# Editing a minibinder against a DUF3219 family protein

The binder covered a surface made of a β-strand edge, a neighbouring helix and the loops beside them. That surface belongs to a DUF3219 family protein from Bacillaceae, and the binder was an 81-residue miniprotein. All structures and outcomes here were computed, not measured, with each effect resting on how a model rated the interface.

Target sequence: MGKTVALNELTIDADEVELSKAEVGGQSRYQLKLAFKVTHKDYHDVTVELYKNDFLVKVEGAEFHAEIQHYATSVTNLYEEGAVGDFSLTLIEKSN

Starting binder sequence: NNPGKRYIFVMTLSTMTPKELEKAIKETKRALKEHGLPSEEIEIMMRLAERNLRKLRKEVGDEGKKVNGLAPRLIIEEENQ

Backbone model:
């Protein structure tokens, strides 16, 4: 459907995927930007993984460990059955 | 719930002191409550930021040294009417 991204054991079909390099503290690190939709039913699984804030990311042939740089989500419609929410997530590669 | 408005919860990795991060958390909780979210939903949404604050305080104490922390905020957008 879109592009597939693995975050740990969670598989996300993202509407938008942008894998790039960002300079953080003088180091070049992967940055992954995702846009995807969640239903009320799937919201729990996404929230549980976000709470871990420690991800093995597999995308576009790359594999790296990451943490949250930014995310945004709609607040008012994610708790209704059948509702579809928008999720924007940016992950940044962890330093070793 | 206000018709014609959209509420967006944002979490951003920001360079700030632990005290500034605590202020961001408190202000965001207040805003969510003022706009009608139940306390149990607010608690769930804020868990990551609160855990991150506790970890950072343990690492650097109460000094004014800036650290990279997860700072929440609430954005309110007007939908065209």
């Amino acid at each position: 459907m879109g592009k597939t991204v693995a975050l740990n054991e969670l598989t996300i079909d993202a509407d938008e995927v942008e894998l790039s390099k960002a300079e953080v503290g003088g180091q070049s690190r992967y940055q992954l930007k995702l846009a995807f939709k969640v239903t009320h039913k799937d919201y729990h699984d996404v929230t549980v993984e976000l709470y871990k804030n420690d991800f093995l990311v597999k995308v576009e042939g790359a594999e790296f460990h990451a943490e949250i740089q930014h995310y945004a989500t709609s607040v008012t419609n994610l708790y209704e059955e059948g509702a579809v929410g928008d999720f924007s997530l940016t992950l940044i590669e962890k330093s070793n | 719930n206000n018709p014609g408005k959209r509420y967006i919860f944002v979490m951003t990795l920001s360079t700030m002191t632990p005290k500034e991060l605590e202020k961001a958390i408190k202000e965001t909780k207040r805003a969510l409550k003022e706009h009608g979210l139940p306390s149990e939903e607010i608690e769930i949404m804020m868990r990551l930021a609160e855990r991150n604050l506790r970890k950072l305080r343990k690492e650097v104490g109460d000094e004014g040294k800036k650290v990279n922390g997860l700072a929440p905020r609430l954005i309110i957008e007007e939908e065209n009417q």

At the start, the binder's first strand ran antiparallel to the target's edge strand. Binder residues Y7, F9, M11 and L13 made backbone hydrogen bonds with target residues V75, T73, Y71 and Q69, respectively, and binder R6 formed a salt bridge with target D86. The binder's second helix set R47, L48 and R51 around target Y51. Each trial edited the incumbent, the best design up to that point.

## Trial 1: M11L

With M11L, in its first strand, the binder was predicted to bind more weakly than the incumbent. Leucine kept both the backbone hydrogen bond and the packing that methionine had made with target Y71, so the contacts did not explain the loss. A branched side chain may have fitted less comfortably than a flexible, unbranched one.

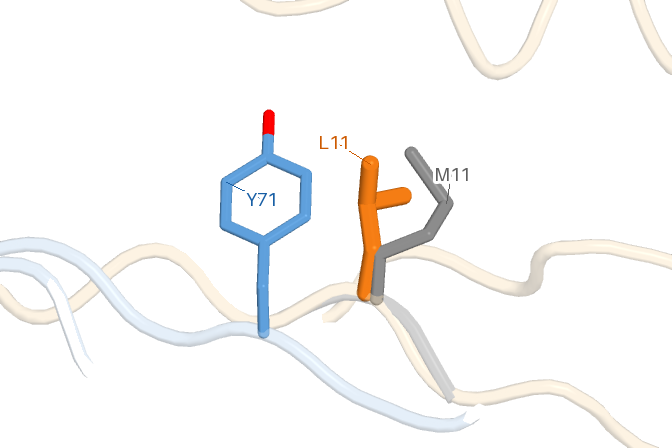
M11L beside target Y71, with the old side chain in gray, the new one in orange and the target residue in blue. Only one of the repeated predictions is pictured each time, with dashes for its possible hydrogen bonds; the description keeps to bonds found in a majority of the models.

## Trial 2: M11A

Trimming the same residue with M11A gave what was expected to be a much weaker binder. Alanine still hydrogen-bonded to target Y71 through the backbone and still touched it. Binder L48 now reached Y71 too, while binder Y7 lost target T76. A methyl group probably left unfilled much of the space that methionine had occupied.

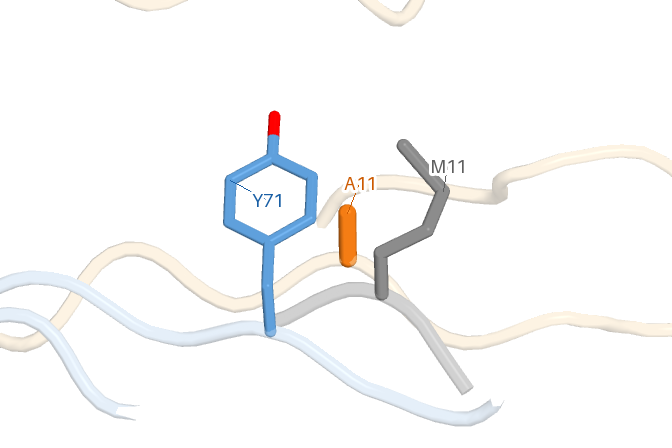
M11A shown with target Y71.

## Trial 3: M11F

M11F put an aromatic ring there and made the design far less likely to bind, by the model. Methionine had rested against target Y71, but this variant could not be placed reliably, leaving no new contacts to compare. The ring may have been too bulky or rigid. Smaller, branched and aromatic replacements had now all lost, suggesting that shape mattered beyond hydrophobicity.

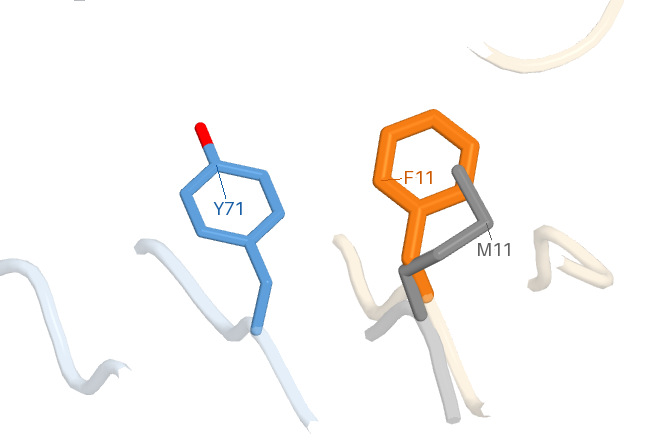
M11F and target Y71 in close-up.

## Trial 4: T12Y

One residue further along the strand, T12Y weakened predicted binding. Threonine had hydrogen-bonded to target H70, whereas tyrosine only grazed Q69 and H70. Binder V10 picked up target H70 and binder I44 picked up target T47, while binder Y7 lost target T76. The added packing apparently did not repay the loss of a short polar contact.

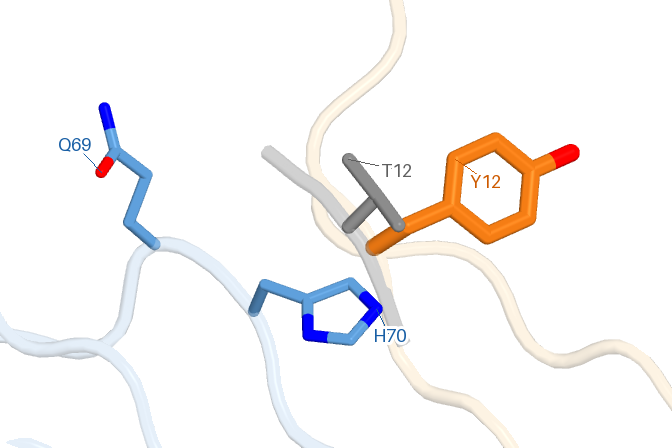
T12Y next to target Q69 and H70.

## Trial 5: R51Q

R51Q, in the binder's second helix, was expected to make a weaker binder. Arginine had lain against target Y51 and donated a hydrogen bond to its backbone. Glutamine hardly reached that tyrosine. It can donate hydrogen bonds too, but it is neutral and was probably too short here.

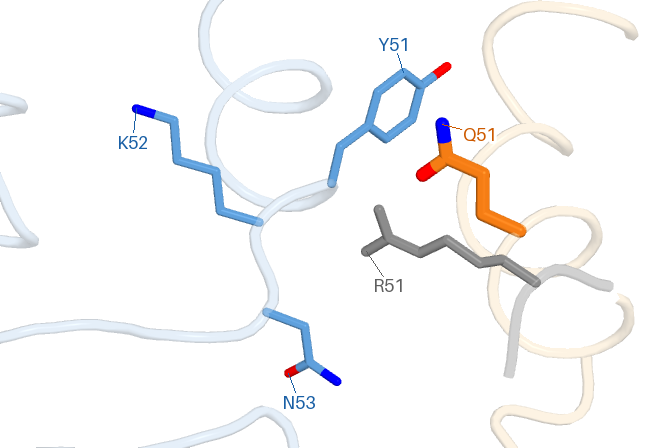
Binder edit R51Q with target Y51, K52 and N53.

## Trial 6: E41I

Earlier in the same helix, E41I left the design less likely to bind, by the model. Glutamate had packed against target Y79, which isoleucine merely brushed, and binder Y7 again lost target T76. A short, β-branched hydrocarbon may have lacked the reach or polarity this spot favoured.

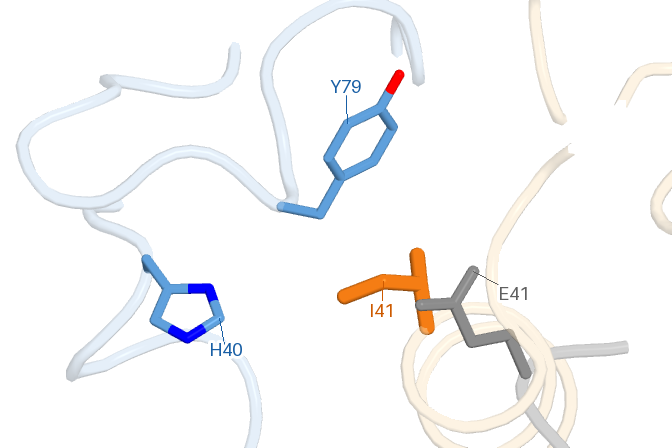
E41I near target H40 and Y79.

## Trial 7: R51F

The helix edit R51F was predicted to make the design bind much more weakly. Phenylalanine kept the packing against target Y51, but its ring could not supply arginine's hydrogen bond. Binder V10 gained target A72 and binder M45 gained target Y43, while binder Y7 lost target T76. Covering the tyrosine did not seem to be enough.

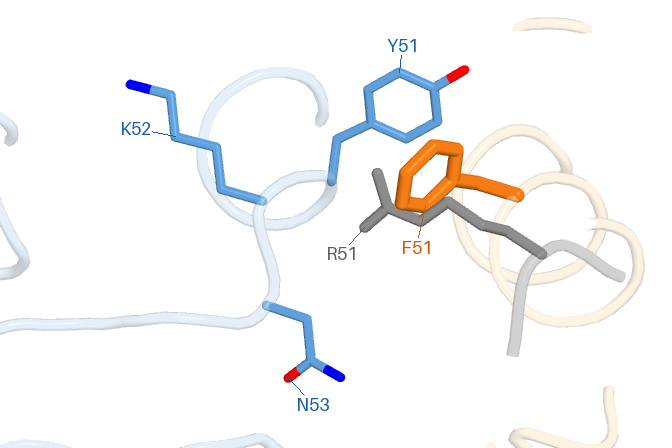
Binder edit R51F beside target Y51, K52 and N53.

## Trial 8: R51M

A much weaker binder was also expected from R51M. The hydrogen bond to target Y51 disappeared and only a glancing contact remained. Methionine resembles the flexible stem of arginine without its charged tip, so the result pointed to the tip as the useful part.

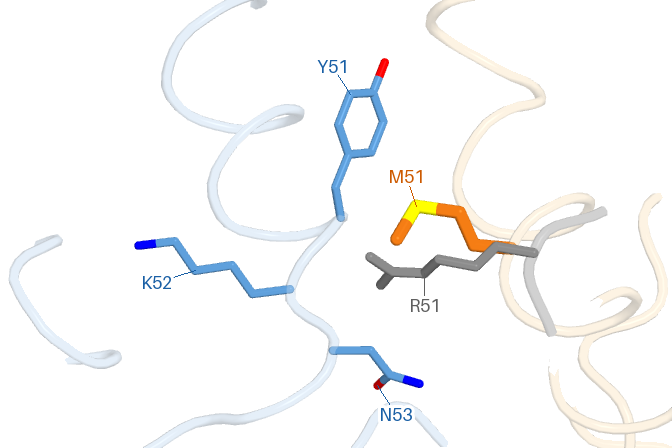
Target Y51, K52 and N53 around binder edit R51M.

## Trial 9: R51K

With R51K, the design was predicted to bind about as tightly as the incumbent. Lysine packed against target Y51 without the backbone hydrogen bond, and the salt bridge from binder R6 to target D86 was lost as well. Neither interaction therefore looked indispensable. The simplest reading of all four replacements was that position 51 favoured a long, positively charged side chain. The starting design remained the incumbent.

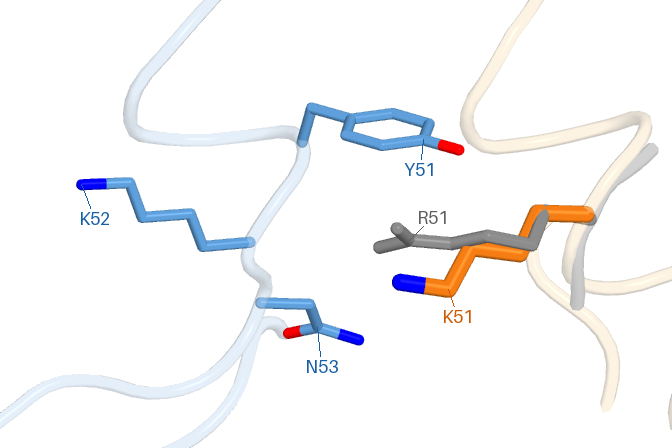
Binder edit R51K shown with target Y51, K52 and N53.

## Trial 10: L70S

L70S, in the binder's second strand, made binding far less likely, by the model. Leucine had made a hydrophobic contact with target I68, and with serine no trustworthy arrangement of the complex emerged. The small polar side chain may have removed useful packing or unsettled the binder's own fold.

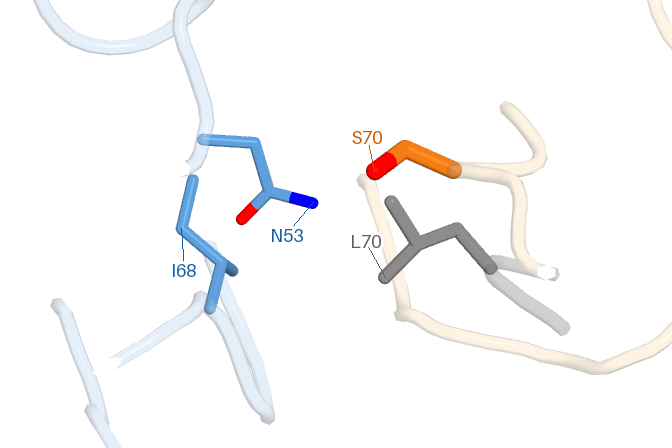
L70S with target N53 and I68.

## Trial 11: L37I

The loop edit L37I produced a design predicted to bind more tightly. Isoleucine packed against target V75 just as leucine had, and no other contact changed, so the contacts left the gain unexplained. Moving the branch closer to the backbone may have improved the fit or steadied the loop. L37I was carried forward in the new incumbent.

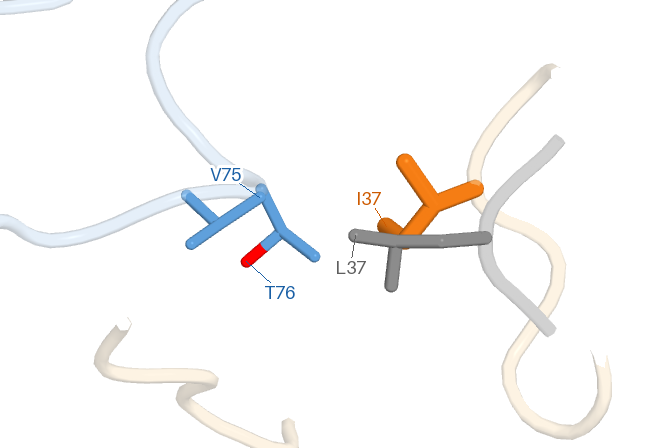
L37I beside target V75 and T76.

## Trial 12: M11L

Repeated on the incumbent carrying L37I, M11L was expected to give a much weaker binder. Leucine once more preserved the backbone hydrogen bond and packing with target Y71. Elsewhere, binder L48 gained target N53 and binder L70 lost target I68, hinting at a small shift in how the binder sat. The preference for methionine held in both backgrounds.

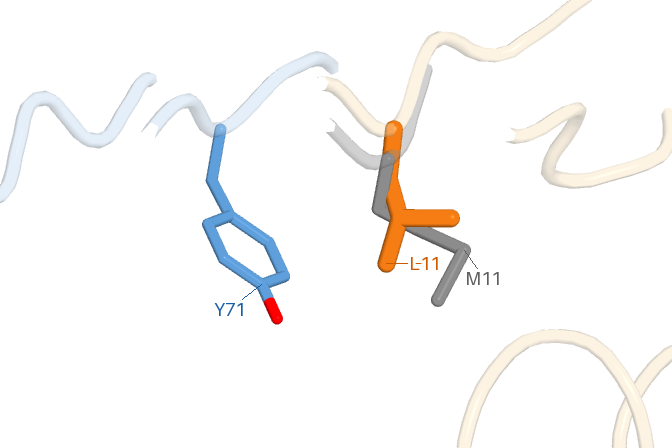
M11L in close-up with target Y71.

## Trial 13: L70W

By the model, the second-strand edit L70W left the design far less likely to bind. Where leucine had met target I68, tryptophan yielded no dependable placement of the binder. Since both serine and tryptophan had lost heavily, the position probably called for a medium-sized hydrophobic residue, whether for the interface or for the binder's own packing.

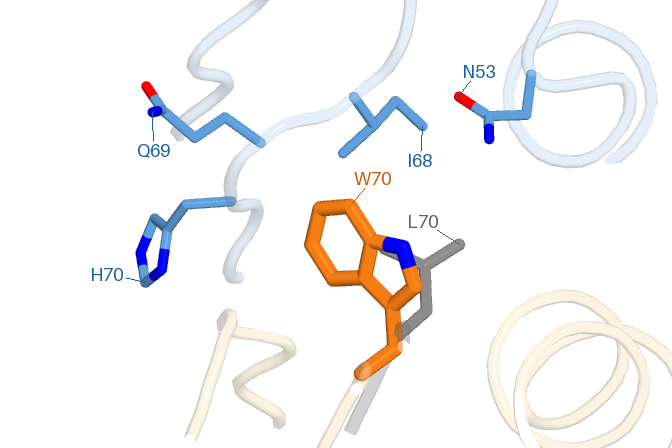
Binder edit L70W with target N53, I68, Q69 and H70.

## Trial 14: I44F

I44F, in the second helix, was expected to make a stronger binder. Isoleucine had only skimmed target T47, whereas phenylalanine lay against H44, T47 and V48 on the target helix. The broad ring plausibly covered a patch that the smaller side chain could not span.

The surrounding contacts shifted too. Binder M11 gained packing against target Y51, and binder M45 gained a backbone hydrogen bond to it. Three packing contacts were lost: binder Y7 with target T76, binder R51 with target Y51, and binder L70 with target I68. The gain may thus have reflected both the ring and a resettled interface. I44F joined L37I in the incumbent.

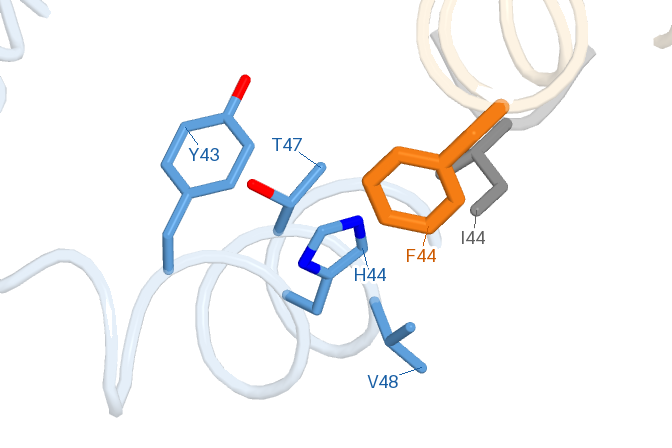
Binder edit I44F with target Y43, H44, T47 and V48.

## Trial 15: V10L

Back in the first strand, V10L gave a design predicted to bind much more weakly. Valine had lightly touched target H70, Y71 and A72. Leucine packed against A72, and binder P38 gained target Y79, but binder M11 and M45 both lost their new contacts with target Y51. The longer side chain may have nudged the binder out of its better seating. Valine stayed.

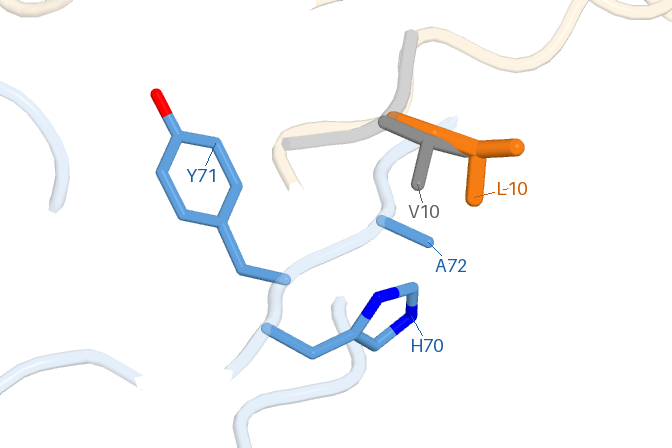
V10L alongside target H70, Y71 and A72.

## Trial 16: Y7N

Y7N, near the start of that strand, made the design less likely to bind, by the model. Tyrosine had packed against target V75 and shared a backbone hydrogen bond with it. Asparagine kept neither and made only faint contact with target T73, S74 and T76.

Binder I8, P38 and F44 gained target S74, Y79 and Y43, respectively, but binder M11 and M45 again let go of target Y51. The aromatic side chain had probably helped hold this end of the strand in place, and the edit was not kept.

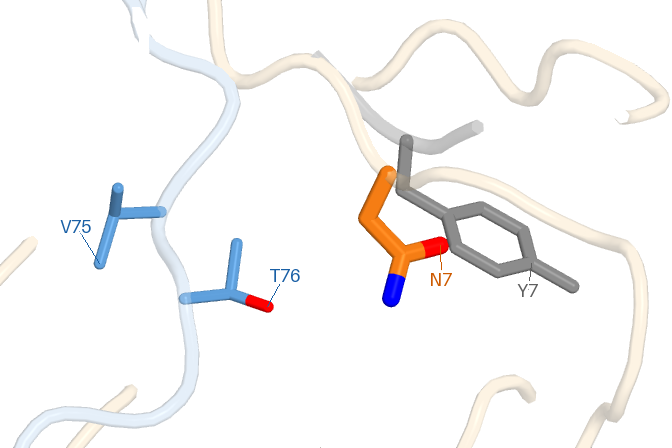
Y7N near target V75 and T76.

## The final design: L37I+I44F

The best design overall carried L37I+I44F and was predicted to bind far more tightly than the start, with a confidently modelled interface.

Final binder sequence: NNPGKRYIFVMTLSTMTPKELEKAIKETKRALKEHGIPSEEIEFMMRLAERNLRKLRKEVGDEGKKVNGLAPRLIIEEENQ

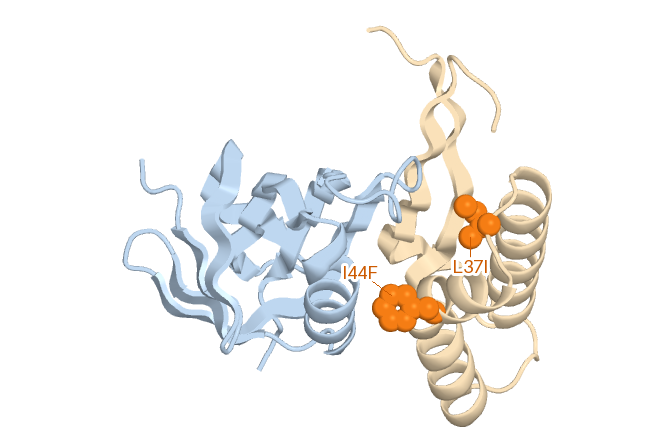
The whole final complex, with the target in pale blue, the binder in pale orange and the side chains changed by L37I+I44F as orange spheres.

## What this target wants from a binder

The predictions favoured a strand paired with the target's Q69 to V75 edge through binder Y7, F9, M11 and L13, with binder R6 near target D86. Although the pairing used backbone atoms, side chains mattered. Flexible methionine was preferred at 11, where it touched both target Y51 and Y71. Single comparisons also favoured aromatic tyrosine at 7, compact valine at 10 and hydrogen-bonding threonine at 12.

On the binder's helix, the predictions favoured an aromatic ring at 44 to cover target H44, T47 and V48, and arginine or lysine at 51 beside target Y51. Glutamate was preferred to isoleucine at 41 and hydrogen-bonded to target H44 in the final complex. Elsewhere in the binder, isoleucine beat leucine at 37. Leucine was the best residue tried at 70, although its contact with target I68 did not persist.

By these predictions, the changes to avoid were replacing binder M11, enlarging 10 or 12, putting a small polar residue at 7, removing the positive charge at 51, and making 70 either small and polar or very bulky.